The target is a dehydratase from Williamsia.

Target sequence: MSGQTIRRERGLLYEDFRVGQTFDHHWGRTLSGSESKTYSTMTMNFCPIYFNDHYAAAQGYDGAVINPMLVFTTILGLSVEDLSEAGGPFLGIDDLVFDRPVYDGETVYARSETLSCRTSSSKPGWGIVSWRTSGFNQDQQQVLSFQRTNLARMKEKTT

Starting binder sequence: GNHVEIEAWWDGDGTLHVDIAIPNDDYGPDDDINELEDVNRDVALVLIFRAVQDFVDMVREAGRPDAQIRARISQNFDPIERIYHVRIRFTAN

Computed backbone of the complex, before any changes:
Amino acid sequence: MSGQTIRRERGLLYEDFRVGQTFDHHWGRTLSGSESKTYSTMTMNFCPIYFNDHYAAAQGYDGAVINPMLVFTTILGLSVEDLSEAGGPFLGIDDLVFDRPVYDGETVYARSETLSCRTSSSKPGWGIVSWRTSGFNQDQQQVLSFQRTNLARMKEKTT
Amino acid sequence: GNHVEIEAWWDGDGTLHVDIAIPNDDYGPDDDINELEDVNRDVALVLIFRAVQDFVDMVREAGRPDAQIRARISQNFDPIERIYHVRIRFTAN
């Protein structure tokens, strides 16, 4: 370690993924109503449920409701280190399910399963990988899930 | 120009269909068709997420906190017509 640059591996490559493999993603994130209100304003979402808790209560919600797109992007973000940090464009999303609201002070966690792996014929040096990612709250209740597909970089050949 | 065509309708089973077509009228024979597909895919993803947000907001505005909301999404690029197609099917139960 004495004075040398430390090289770190940066995420998984195509060859590291296998169908049926699962990931318990690191960390989790606690979401606050204040950040959700800021997110809603910055994205020009004017649905009152996300910024007027008095109104949301009249509609049957139990507290400050977190904007579901913030929940989705948070859970997607929790998966990046394991699934897509090595690079690779996001190709698509399917079967996006919102199961229940997330409220102020709740914590979300993410898990993924590898669904498919194949090499790309149109982009040599890249594979195509799909996963199902599921988000859960602190009570182990599922809050959402989705399938996503990315390009995944393949290992460099030695020449 | 890049004009987007969007059609939406409810079917008889209570599914909302949203069809999005992203044409590229200024594609020429020298343009890289893979780059065109990539650009239209990025546009399609923005529109998909906007449609998802709008549908989720509509369901939640109706006072249905317990409804499970699902979006089934398909995408394809038509290389002959040079149109990127998105079909979304929304349900809430």

All structures here are computer models, and the effects on binding are estimates that no experiment has tested.

## Step 1: Positions 70, 71 and 72

Three replacements fall on the binder's third strand: Arg70 to Ser, Ala71 to Glu and Arg72 to Tyr. Both arginines form salt bridges with the target's Asp95, while Ala71 makes backbone hydrogen bonds with the target's Asp95 and Leu96.

Assuming the binder acquires all three, the complex is predicted to be far less stable, and no reliable bound arrangement emerges. Trading two positive charges for a negative one beside an aspartate is a plausible cause. The starting sequence remains the working design.

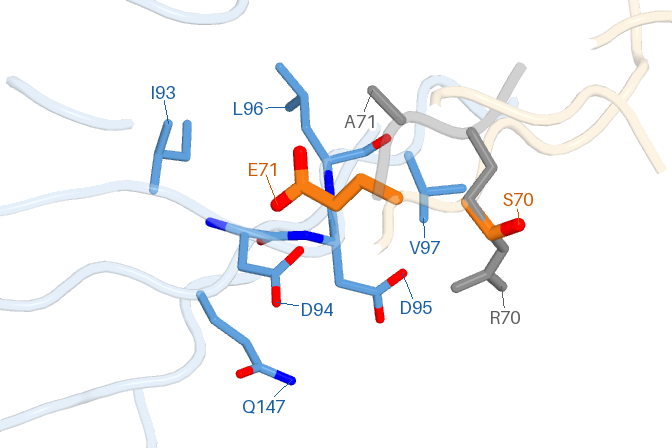
Arg70 to Ser and Ala71 to Glu, overlaid on the earlier pose near the target's Asp95, Leu96 and Val97, with old side chains gray, new ones orange and target residues blue. These views use one predicted model apiece and draw its polar contacts as dashes; the text counts only contacts that most of the models share.

## Step 2: Position 41

Arg41 to Asn shortens a side chain on the binder's first helix that rests against the target's Leu91.

The predicted effect on binding is neutral. Asn41 hydrogen-bonds to the target's backbone at Phe90 and Leu91, and the binder's Glu37 picks up the target's Leu91, Ser120 and Ser122. These gains may simply offset the lost packing. Arg41 stays.

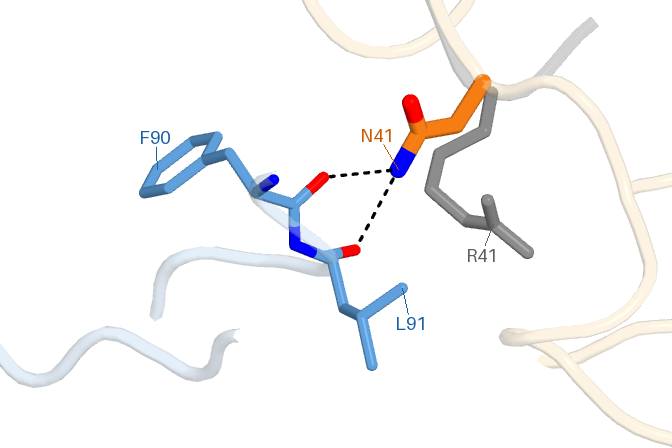
Arg41 to Asn beside the target's Phe90 and Leu91.

## Step 3: Position 60

Farther along that helix comes Arg60 to Tyr. The arginine lies against the target's Tyr61 and Pro101, with a backbone hydrogen bond to Tyr61.

My guess from the model is that this strengthens binding. Tyr60 keeps those contacts and adds the target's Ile49, Tyr50, Val65 and Pro68, while the binder's Val52 reaches the target's Met69. A broad aromatic ring probably fills this largely nonpolar pocket better than a flexible, charged chain. Tyr60 joins the working design.

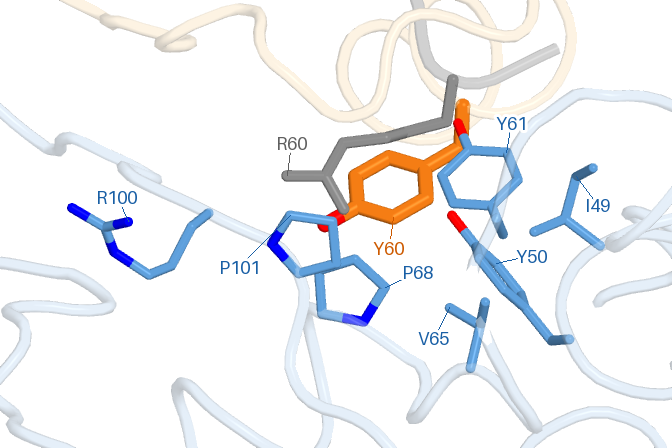
Arg60 to Tyr among the target's Ile49, Tyr50, Tyr61, Val65, Pro68 and Pro101.

## Step 4: Position 52

Val52 to Ile adds one carbon in the middle of the helix, where the valine meets the target's Met69, Leu96 and Phe98.

Under this replacement, modeled binding is essentially unaffected. Isoleucine touches the same residues, suggesting that valine already covers the patch. Val52 is retained.

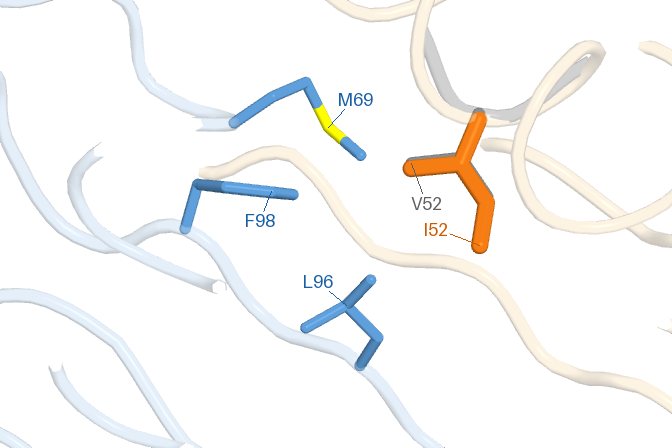
Val52 to Ile with the target's Met69, Leu96 and Phe98.

## Step 5: Positions 45, 52 and 83

This step combines Leu45 to Phe, Val52 to Ile and Ile83 to Thr. Leu45 touches the target's Phe90, Val52 sits in the same hydrophobic patch, and Ile83, on the binder's fourth strand, has no lasting target contact.

If you make all three, predicted binding goes down. Phe45 extends to the target's Leu91 and Gly92, and the binder's Glu35 gains a salt bridge to the target's Arg118, but the binder's Phe49 loses the target's Phe90. These contacts offer no clear explanation, though Thr83 might disturb the binder's own fold. The set is dropped.

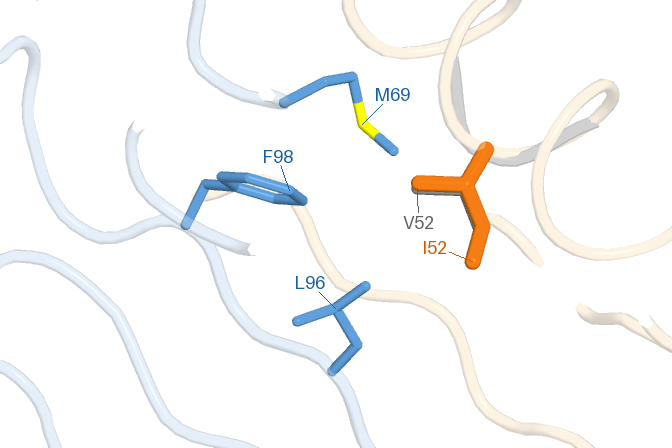
Val52 to Ile in the combined variant, beside the target's Met69, Leu96 and Phe98.

## Step 6: Positions 56, 61 and 69

Next come Val56 to Ile, Glu61 to Lys and Ile69 to Arg. On the helix, Val56 touches the target's Pro68 and Phe98, and Glu61 its Cys47 and Pro48. On the strand, Ile69 meets the target's Phe98 through both side-chain packing and backbone hydrogen bonding.

For this variant, predicted binding strength shrinks sharply. Ile56 keeps its partners, Lys61 loses Pro48, and Arg69 holds Phe98 only through the backbone. Replacing that ring's hydrophobic neighbor with a charge may be costly, though no single replacement is isolated. None is kept.

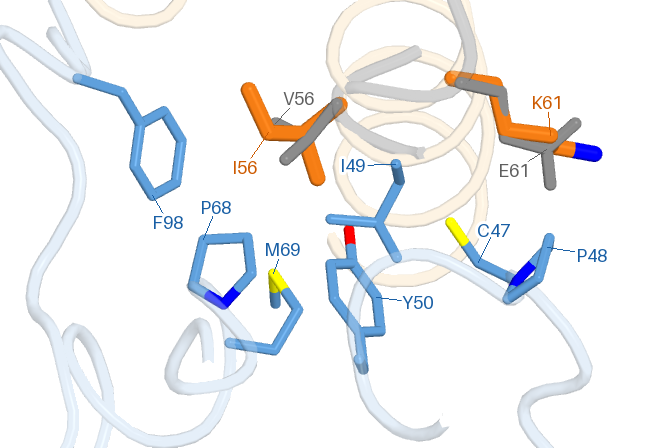
Glu61 to Lys and Val56 to Ile near the target's Cys47, Pro48, Pro68 and Phe98.

## Step 7: Positions 23, 45 and 75

Here the replacements are Pro23 to Ser, Leu45 to Phe and Gln75 to Met. Pro23, on the second strand, has no steady partner in the target. Leu45 touches the target's Phe90, and Gln75, on the third strand, only grazes its Leu91, Gly92 and Ile93.

Assuming the binder acquires this set, the complex is expected to be more stable. Phe45 spans the target's Phe90 through Ile93, Met75 settles against its Gly92, and Ser23 makes no lasting contact. The binder's Phe49 also picks up the target's Met69, and Gln53 hydrogen-bonds to the target's Asn67.

Fuller nonpolar coverage around Gly92 may explain the gain, but Phe45 was also in the weaker step 5 variant, so credit belongs to the combination. All three enter the working design.

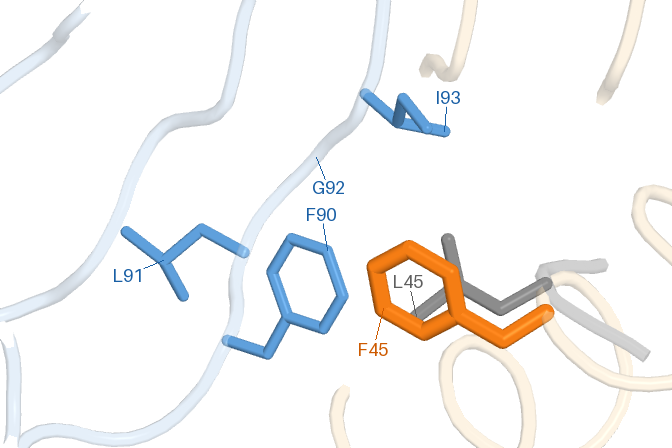
Leu45 to Phe along the target's Phe90, Leu91, Gly92 and Ile93.

## Step 8: Positions 68, 73 and 75

The third strand receives Gln68 to Val, Ile73 to Lys and Met75 to Trp. Gln68 touches the target's Val97 and hydrogen-bonds to its Asp99. Ile73 lies against the target's Ile93, with a backbone hydrogen bond to its Asp94, and Met75 covers its Gly92.

The computed effect on binding is detrimental. Val68 touches Asp99 without a hydrogen bond, Lys73 swaps its packing for a bond to Ile93's backbone, and Trp75 finds no steady partner. The binder's Arg41 and Phase-neighboring Phe45 also lose the target's Leu91, and Phe45 its Gly92. Loosened packing is a likely cause, and the set is discarded.

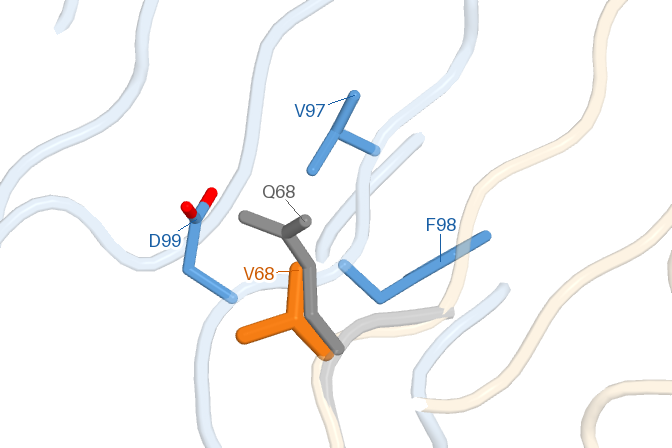
Gln68 to Val beside the target's Val97, Phe98 and Asp99.

## Step 9: Positions 68, 71 and 84

This step makes Gln68 to Thr, Ala71 to Ile and Tyr84 to Val. Gln68 contacts the target's Val97 and Asp99, Ala71 pairs with the target's backbone, and Tyr84, on the fourth strand, brushes the target's Leu91.

My guess, going by the prediction, is that the trio weakens binding. Thr68 loses the Asp99 hydrogen bond and Val84 has no stable contact. Ile71 adds packing with the target's Leu96 and Phe98, but the binder's Phe45 loses the target's Ile93, and Phe49 its Met69. Extra bulk at 71 may displace the helix, though the other replacements could contribute. The working design stands.

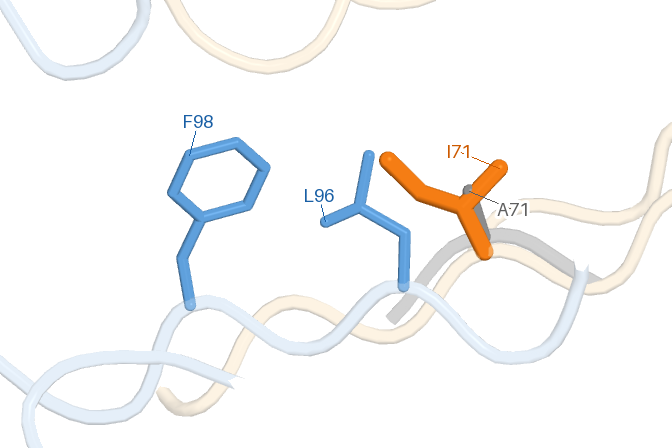
Ala71 to Ile next to the target's Leu96 and Phe98.

## Step 10: Position 48

Ile48 to Leu reshapes a helix residue that only skims the target's Ile93.

Under this swap, predicted binding is about the same. Leu48 is equally peripheral, which probably explains the tolerance, although the binder's Phe45 slips off Ile93. Ile48 stays.

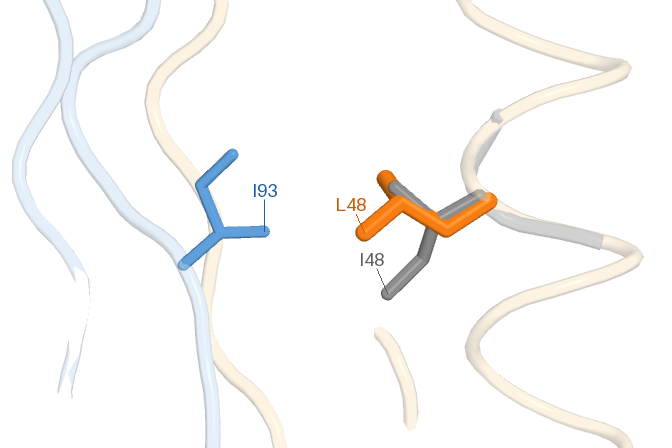
Ile48 to Leu near the target's Ile93.

## Step 11: Position 71

Ala71 to Tyr comes alone. The alanine's contacts are its backbone hydrogen bonds with the target's Asp95 and Leu96.

If you make this replacement, modeled binding goes down. Tyr71 preserves the pairing and reaches the target's Leu96 and Phe98. However, the binder's Phe49 loses the target's Met69 and Ile93, and Gln53 its bond to the target's Asn67. The ring seems to gain contacts at the helix's expense, so Ala71 remains.

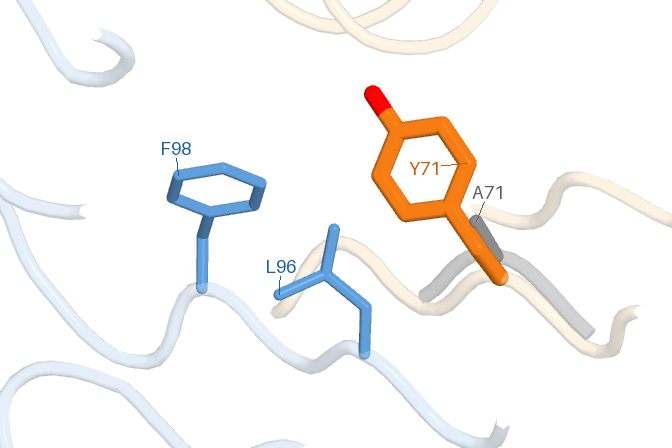
Ala71 to Tyr against the target's Leu96 and Phe98.

## Step 12: Positions 56, 57 and 71

Val56 to Met, Asp57 to Arg and Ala71 to Met arrive together. Val56 touches the target's Pro68 and Phe98, and Ala71 pairs with its backbone. Asp57, on the helix, hydrogen-bonds to the target's Asn45 and Tyr50 and touches its Cys47.

For this variant, the expected strength of binding shrinks. Met56 keeps its partners, but Arg57 retains only Cys47. Met71 reaches the target's Leu96 and Phe98, while the binder's Val52 loses Phe98. Both the missing hydrogen bonds and crowding at 71 could be responsible. None is carried forward.

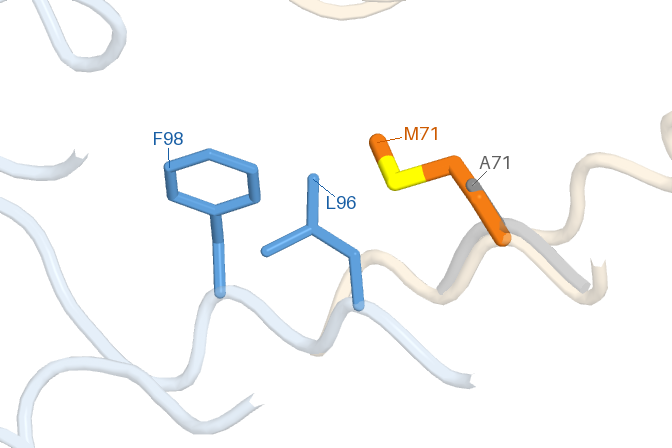
Ala71 to Met beside the target's Leu96 and Phe98.

## Step 13: Position 62

Ala62 to Gly removes a methyl group late in the helix, where the alanine has only a glancing contact with the target's Gln59.

Assuming the binder acquires it, the complex is predicted to be about as stable as before. Glycine is similarly marginal, suggesting that the methyl contributes little. Ala62 is retained.

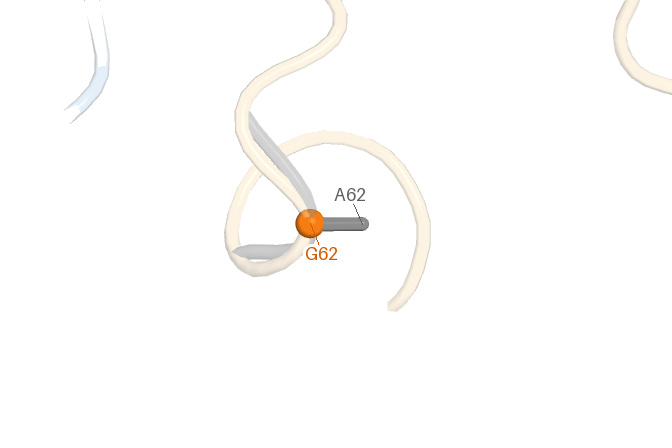
Ala62 to Gly, with no target residue close enough to draw.

## Step 14: Position 52

Val52 to Ile returns, now alongside Phe45 and Met75. The valine still touches the target's Met69, Leu96 and Phe98.

The computed effect on binding is neutral. Ile52 keeps those partners, while the binder's Arg64 gains a backbone hydrogen bond to the target's Tyr61 and Gln53 loses its bond to the target's Asn67. Either side chain appears to fit, and Val52 stays.

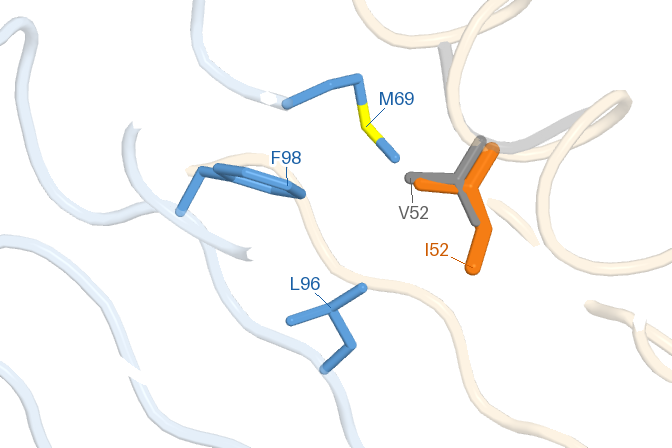
Val52 to Ile amid the target's Met69, Leu96 and Phe98.

## Step 15: Positions 48, 61 and 65

The replacements are Ile48 to Tyr, Glu61 to Arg and Pro65 to Leu. Ile48 skims the target's Ile93, Glu61 touches its Cys47, and Pro65, in the loop after the helix, rests on its Tyr61.

My guess from the model is that this set weakens binding. Tyr48 and Arg61 make only glancing contacts, while Leu65 adds the target's Gly60. Elsewhere, the binder's Arg41, Ile73 and Met75 lose their packing with the target's Leu91, Ile93 and Gly92, respectively. The binder may have shifted, but the responsible replacement is unclear. The set is not kept.

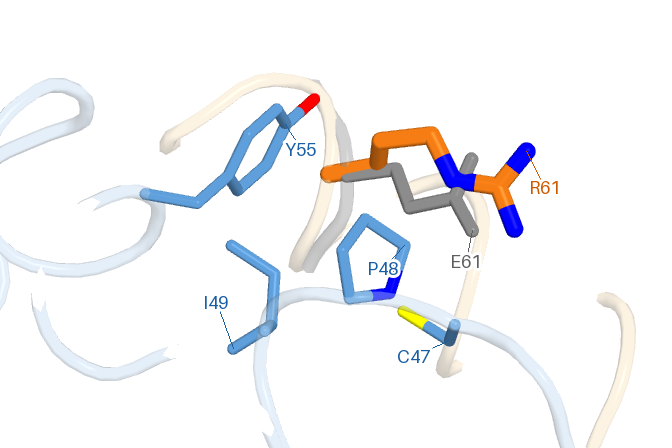
Glu61 to Arg near the target's Cys47, Pro48, Ile49 and Tyr55.

## What this target wants

The best design overall carries Pro23 to Ser, Leu45 to Phe, Arg60 to Tyr and Gln75 to Met. It is predicted to bind far better than the start, with a confidently modeled interface.

Final binder sequence: GNHVEIEAWWDGDGTLHVDIAISNDDYGPDDDINELEDVNRDVAFVLIFRAVQDFVDMVYEAGRPDAQIRARISMNFDPIERIYHVRIRFTAN

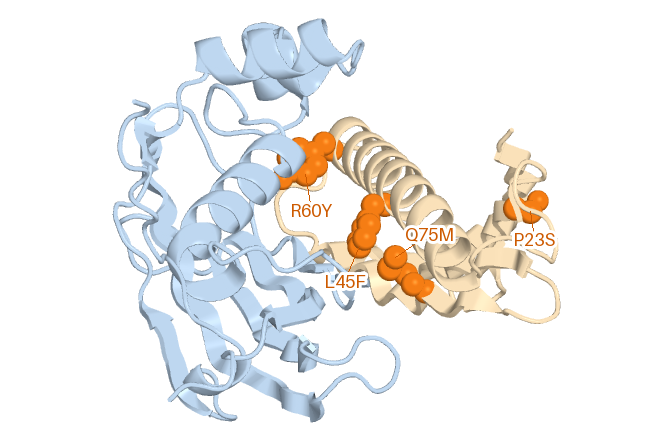
The final complex, with the target pale blue, the binder pale orange and side chains that differ from the start as orange spheres.

The predictions favor a binder helix with a hydrophobic face: Phe49, valine or isoleucine at 52, and Val56 cover the target's surface around Met69 and Phe98. An aromatic Tyr60, in the pocket by the target's Tyr50 and Tyr61, is the one gain traced to a single replacement. Phe45 and Met75 cover the target's Gly92 region, though their benefit appears only as a set with Ser23. Asp57 supplies hydrogen bonds beside this core, while positions 41, 48 and 62 tolerate the single swaps tried.

They also favor a binder strand paired with the target's Asp94 to Phe98, with hydrophobic Ile69 and Ile73, a small Ala71, Gln68 to bond with the target's Asp99, and arginines at 70 and 72 for its Asp95.

Above all, the models argue against bulk at binder position 71, where added contacts coincide with lost helix packing. With less certainty, since these come only in combinations, they disfavor removing the paired arginines, shortening Gln68, or putting positive charges at 57, 61, 69 or 73.